Side-chain preferences of a nanobody against a bacterial DNA polymerase beta domain

The surface that the binder covers has a largely hydrophobic helical face, an exposed beta-strand edge beside it, and a rim of loops bearing charged and polar side chains. It belongs to a bacterial DNA polymerase beta domain protein region, and the binder is a nanobody of 121 residues. All structures and effects on binding described here come from computational prediction, and none has been measured in the laboratory.

Target sequence: MQSTDKLLKTLQDFKQKHAQEYGLLEIGLFGSVARGELKESSDVDVVIRIERPDLFLLAGLKSELEEVLQCPVDIVTYRENMNPFLKRRIDKEALYA

Starting nanobody sequence: QVQLVESGGGLVQAGGSLRLSCAASGFSFSEALVYWYRQAPGKEREWVAAIDLVKGEIRYADSVKGRFTISRDNAKNTVYLQMNSLKPEDTAVYYCNVFFIRPDGRLVQYWGQGTQVTVSA

Residues are numbered sequentially along each chain, without an antibody numbering scheme. In the starting design, the target's helical Phe56 is surrounded by the binder's Leu33 and Tyr35 from CDR1 and Ala50, Asp52, Glu57 and Arg59 from CDR2. CDR3 reaches further along that helix and also runs beside the target's strand, where the binder's Gly105 and Leu107 form backbone hydrogen bonds with Thr77 and Ile75. Salt bridges link binder Lys55 to target Asp54 and binder Arg106 to target Asp45. Each candidate carries one edit to the binder and is compared with the best design so far, initially the starting design.

The first candidate, G105L in CDR3, is predicted to be harmless. Glycine meets the target's Thr77 through its backbone alone. Leucine keeps the backbone-to-backbone hydrogen bond and adds packing against Thr77, Arg79 and Met82, but other hydrogen bonding to Thr77 goes, and binder Asp104 leaves target Leu86. Gains and losses may cancel, and the starting design stays.

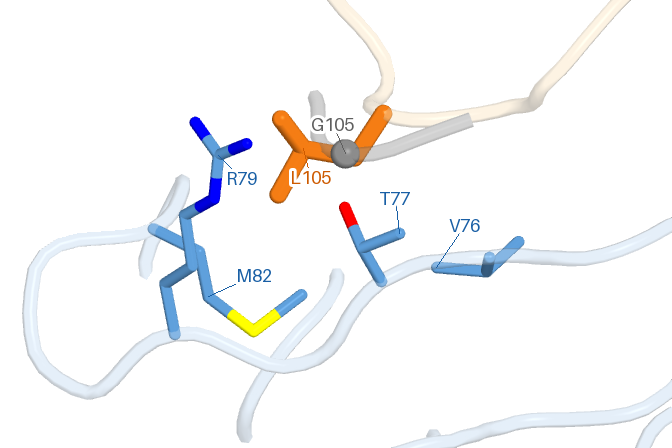
G105L beside target Val76, Thr77, Arg79 and Met82, with the old side chain gray, the new one orange and target residues blue, as in all close-ups. Dashes in these pictures mark polar contacts in a single prediction; only those that persist from model to model count as bonds in the text.

For D52Y in CDR2, the predicted effect is harmful. Aspartate lies against the target's Phe56, close to the like charge of Asp54. Tyrosine removes that apparent repulsion and touches both Leu55 and Phe56, so the contacts do not explain the decline. The ring may be too bulky for this crowded site.

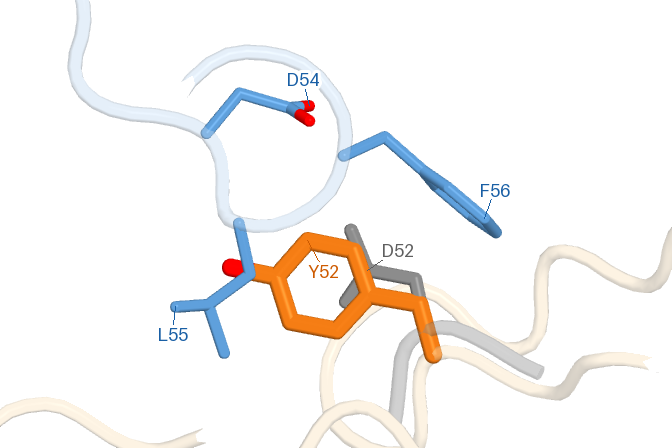
D52Y with target Asp54, Leu55 and Phe56.

R102A, in CDR3, is predicted to make no real difference. Arginine only grazes the target's Arg79, and alanine has no stable contact, while binder Phe99 picks up target Lys62. The long basic side chain seems to contribute little, and the edit is not kept.

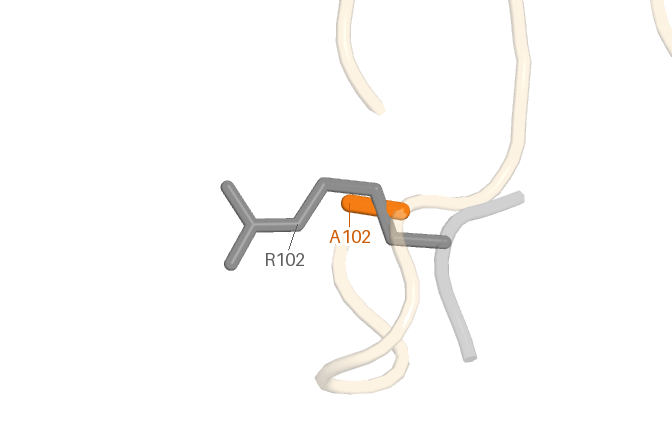
R102A, with no target residue near enough to be drawn.

The candidate with G105P is expected to be harmless. Proline has no amide hydrogen to donate, and the hydrogen bonds to the target's Thr77 disappear, along with the contact between binder Asp104 and target Leu86. Its ring rests against Arg79 and Met82 instead, which may compensate.

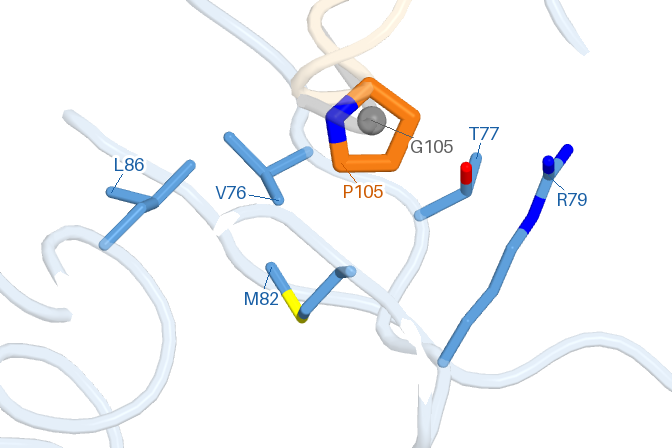
G105P with target Val76, Thr77, Arg79, Met82 and Leu86.

R59N in CDR2 is predicted to be very harmful. Arginine lies against the target's Phe56, whereas the shorter asparagine hardly reaches it. Arginine can offer an aromatic ring both a long aliphatic stem and a flat, positively charged tip, and the result suggests that this kind of cover matters.

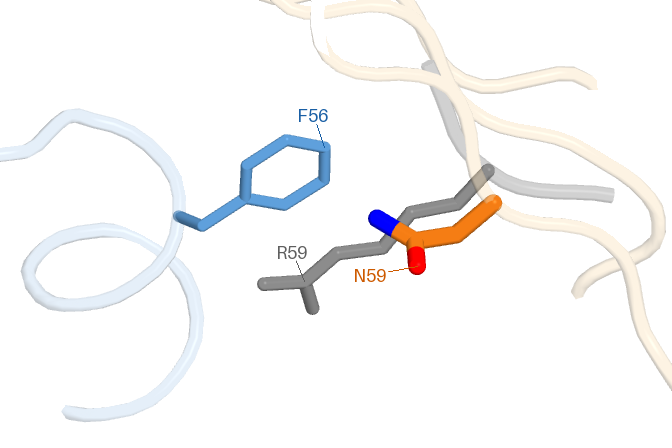
R59N with target Phe56.

With R59G, the prediction is again severe harm. Glycine leaves nothing to hold the target's Phe56 from this position, and binder Glu57 loses its contact with the ring too. A new salt bridge between binder Arg106 and target Asp74 does not make up for it.

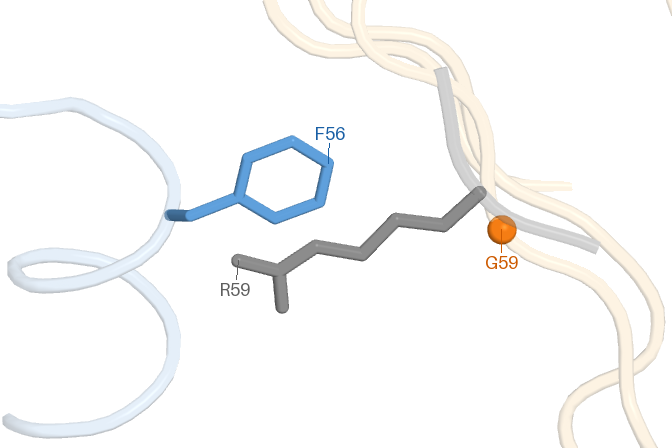
R59G with target Phe56.

L33T, in CDR1, is predicted to be strongly harmful. Leucine sits against the target's Leu55 and Phe56. With threonine the model cannot place the binder confidently, so no new contacts can be read. A hydroxyl on a branched side chain may fit this nonpolar site poorly, though that is only an inference.

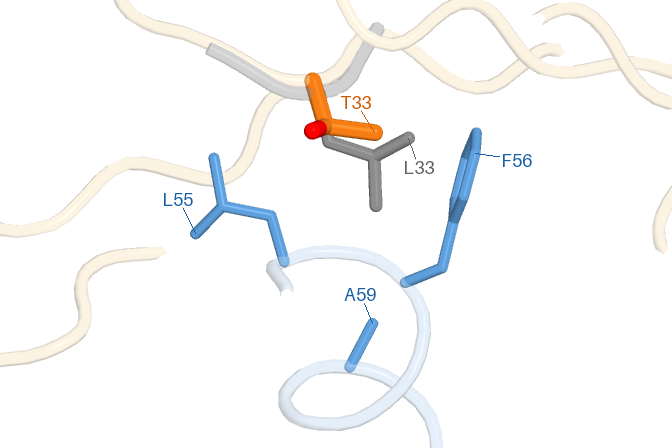
L33T with target Leu55, Phe56 and Ala59.

At the same position, L33A comes out as harmless in the prediction. Alanine still touches the target's Leu55 and Phe56, and binder Tyr35 gains contact with target Ala59, although Asp104 loses target Leu86. Set beside threonine, this suggests that nonpolar character counts for more than size here. The best design so far retains leucine.

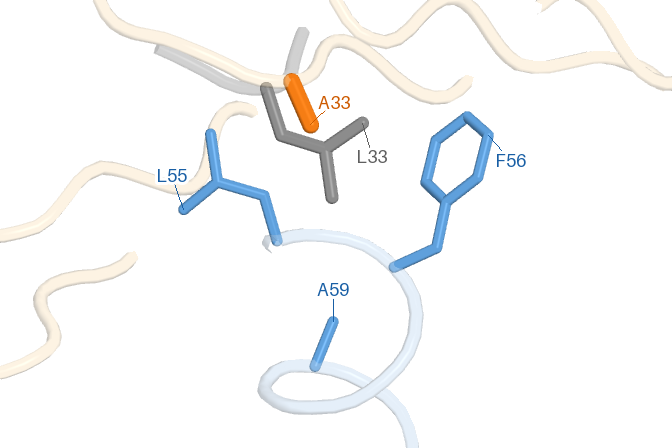
L33A with target Leu55, Phe56 and Ala59.

The model predicts R59W to be very harmful. Like arginine, tryptophan touches the target's Phe56, but the binder's Ala50 and Asp52 no longer do, and Glu57 moves away from target Asp54. The rigid ring system probably disturbs the surrounding pocket. Together with asparagine and glycine, it points to a need for reach combined with flexibility.

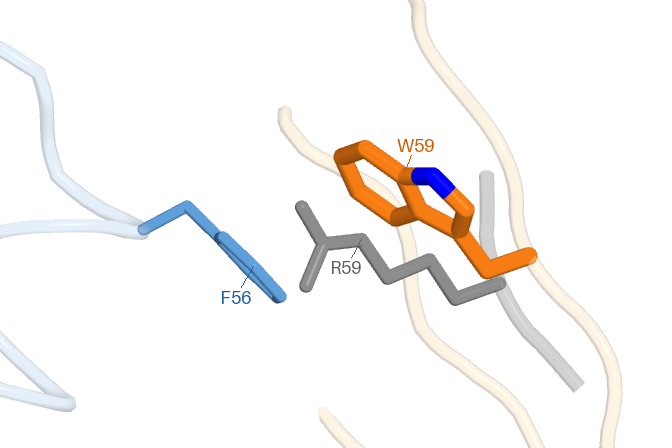
R59W with target Phe56.

G105N is predicted to be neutral. Asparagine preserves glycine's backbone hydrogen bonds to the target's Thr77, adds side-chain hydrogen bonds to that residue and touches Met82, while binder Asp104 loses target Leu86. Polar bonds at an exposed edge compete with water, which may be why the richer network brings no advantage.

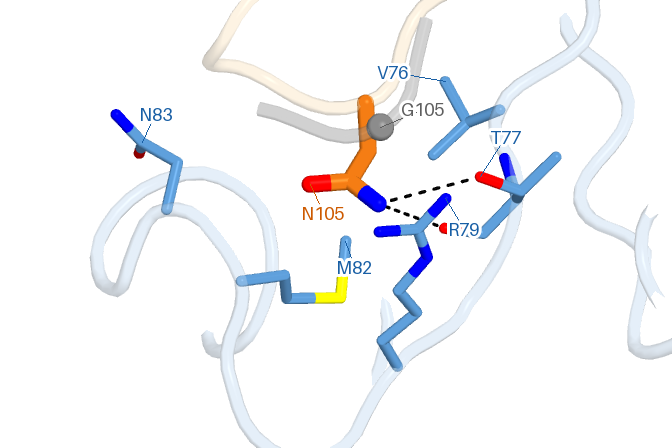
G105N with target Val76, Thr77, Arg79, Met82 and Asn83.

K55E, a charge reversal in CDR2, is predicted to be harmful. Lysine forms a salt bridge with the target's Asp54, whereas glutamate finds no lasting partner, and binder Asp104 again loses target Leu86. With Asp52 and Glu57 of the binder already near Asp54, lysine plausibly balances an otherwise acidic cluster.

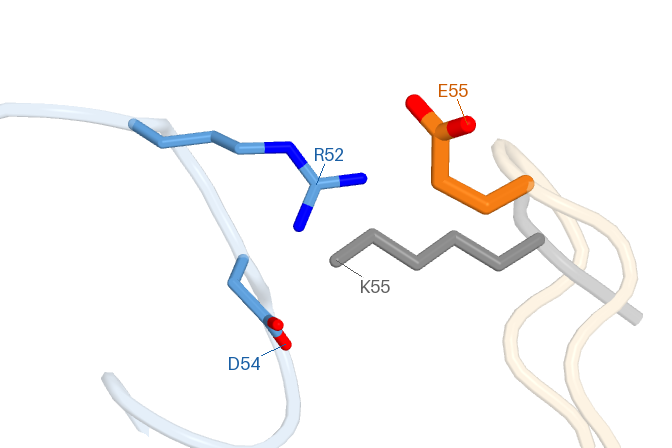
K55E with target Arg52 and Asp54.

A harmful effect is predicted for E57W, also in CDR2. Glutamate touches the target's Phe56 while lying near the like-charged Asp54. Tryptophan keeps the former contact and removes the charge, so the contacts give no clear reason for the loss. As at positions 52 and 59, a large aromatic may crowd the ring's surroundings.

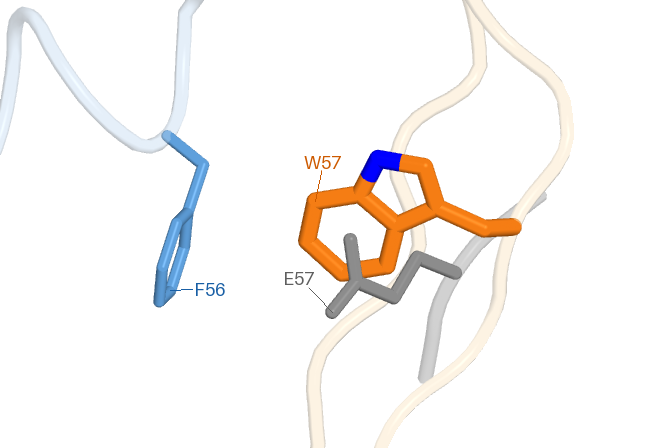
E57W with target Phe56.

I101G in CDR3 is predicted to be harmless. Isoleucine's contact with the target's Leu55 vanishes, but binder Phe99 now reaches Leu55 and Leu58, and binder Leu107 trades target Lys62 for Thr77. The Asp104 contact with target Leu86 and the Arg106 salt bridge to target Asp45 are lost. The loop appears to repack around the gap, and the edit is set aside.

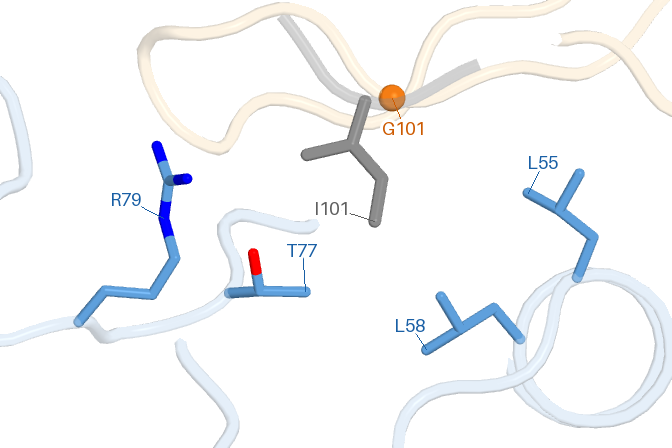
I101G with target Leu55, Leu58, Thr77 and Arg79.

The candidate carrying I101L is predicted to be helpful and becomes the best design so far. Where isoleucine touches the target's Leu55, leucine lies against Leu58. Its branch point is further from the backbone, which may let it fit the helical face better. The gain comes despite binder Asp104 losing target Leu86 and binder Arg106 losing its salt bridge to Asp45. Subsequent candidates carry Leu101.

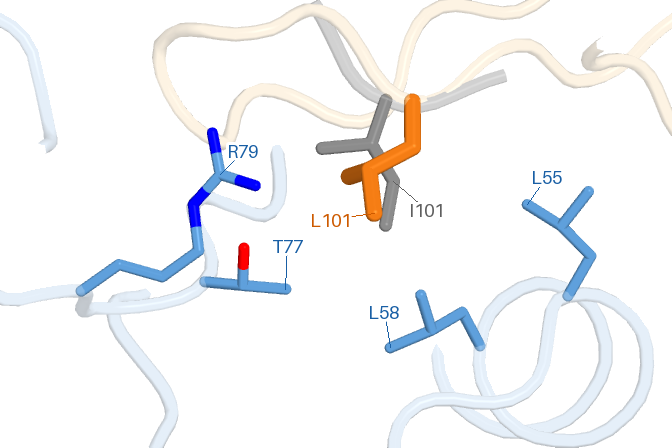
I101L with target Leu55, Leu58, Thr77 and Arg79.

F99Y, in CDR3, is predicted to leave binding essentially unchanged. In the best design so far, phenylalanine touches the target's Ala59 and Lys62, while tyrosine keeps only Ala59. The added hydroxyl seems to be tolerated without finding a partner, and phenylalanine stays.

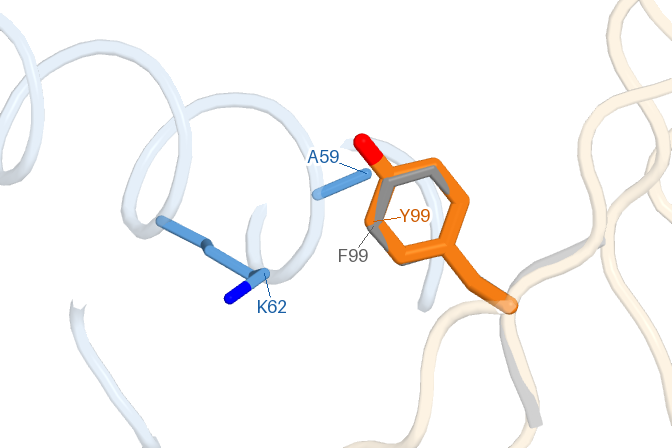
F99Y with target Ala59 and Lys62.

For L33N, the expected effect is severely harmful. Asparagine retains leucine's contact with the target's Leu55 but gives up Phe56. Binder Leu101 also loses target Leu58, although Leu107 gains packing against Ile75. Since alanine is tolerated while threonine and asparagine are not, polarity against this hydrophobic patch is the likeliest cause.

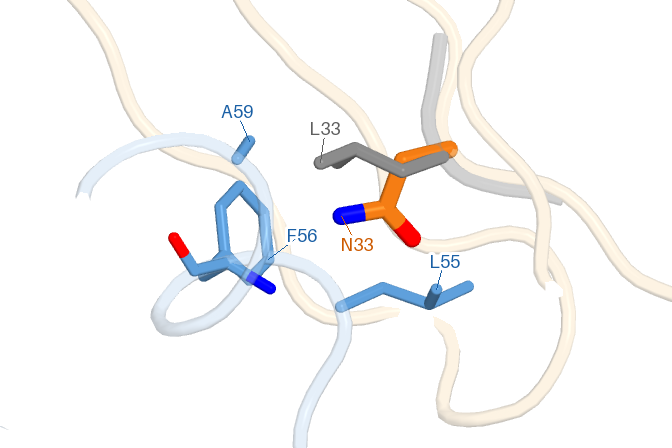
L33N with target Leu55, Phe56 and Ala59.

R106V in CDR3 is predicted to be harmless and is not adopted. Arginine rests on the target's Val76, while valine only brushes Ile75, Val76 and Leu86, and binder Leu107 gains packing against Ile75. The salt bridge to target Asp45 is already absent from the best design so far, which may be why removing the charge costs so little.

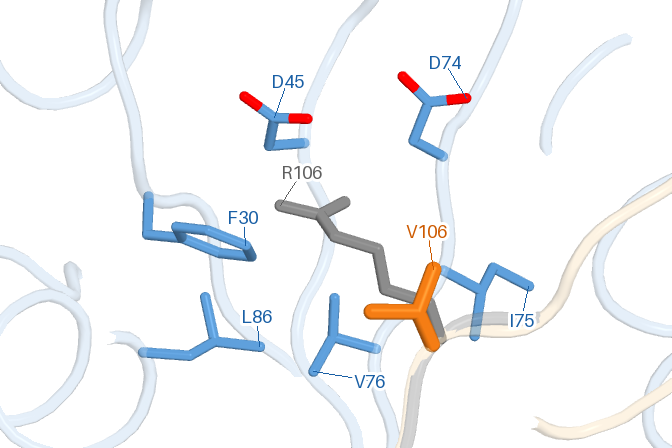
R106V with target Phe30, Asp45, Asp74, Ile75, Val76 and Leu86.

The prediction for G105Y is harmful. Tyrosine keeps glycine's backbone hydrogen bonds to the target's Thr77 and adds packing against Thr77, Arg79 and Met82, and binder Arg106 regains its salt bridge to Asp45. However, binder Pro103 loses a backbone hydrogen bond to target Arg79. Leucine, proline and asparagine are all tolerated here, so the larger ring may displace the tip of the loop.

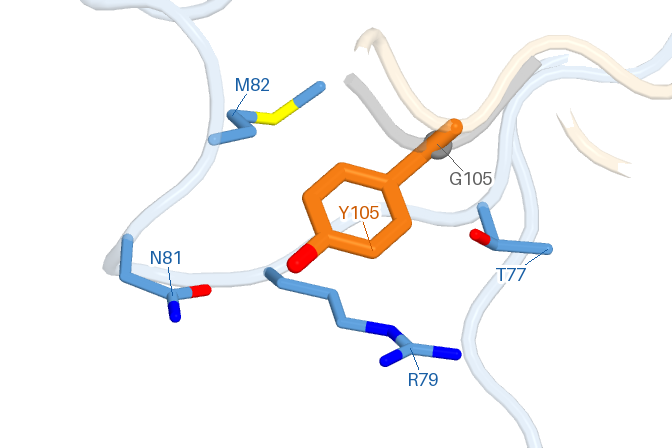
G105Y with target Thr77, Arg79, Asn81 and Met82.

R102D is predicted to be helpful, and this candidate replaces the best design so far. Like arginine, aspartate only skims the target's Arg79, and the changes appear further along CDR3. Binder Asp104 forms a hydrogen bond to target Asn83 and recovers Leu86, while Arg106 restores its salt bridge to Asp45. Because alanine here is neutral in the starting design, the benefit may come from adding negative charge near Arg79 or from settling the loop, more than from removing arginine.

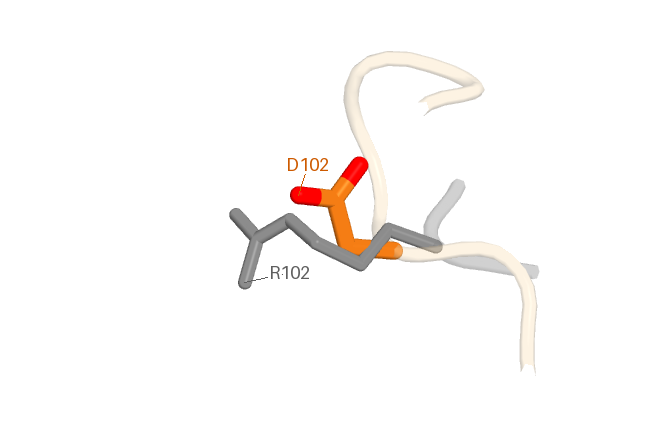
R102D, with no target residue lying close enough to be shown.

The best design overall carries I101L+R102D. It is predicted to bind far better than the starting design, and its interface is modelled with confidence.

Final nanobody sequence: QVQLVESGGGLVQAGGSLRLSCAASGFSFSEALVYWYRQAPGKEREWVAAIDLVKGEIRYADSVKGRFTISRDNAKNTVYLQMNSLKPEDTAVYYCNVFFLDPDGRLVQYWGQGTQVTVSA

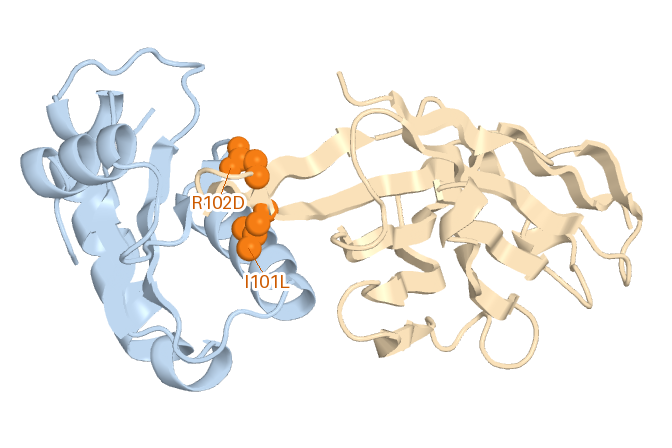
The whole final complex, with the target pale blue, the binder pale orange and the side chains that differ from the start as orange spheres.

Taken together, the predictions favor a close-fitting pocket around the target's Phe56 and Leu55. Binder position 33 should be nonpolar, either leucine or alanine, and position 59 should keep its long, flexible arginine. Polar side chains at 33, short ones at 59, and large aromatics at 52, 57 or 59 are best avoided, even where they remove an apparent charge clash. Near the target's Asp54, the predictions prefer lysine at binder position 55 to an acid.

In CDR3, they favor leucine at 101 against the target's Leu58 and aspartate at 102 near Arg79, with either phenylalanine or tyrosine at 99 over Ala59. The loop pairs with the target's strand through the backbone of positions 105 and 107, and its side chains there are comparatively forgiving. Position 106 accepts valine in the design where it is tested, and position 105 accepts small and medium residues but disfavors tyrosine. Throughout, the predictions favor suitable shape and charge over simply adding contacts.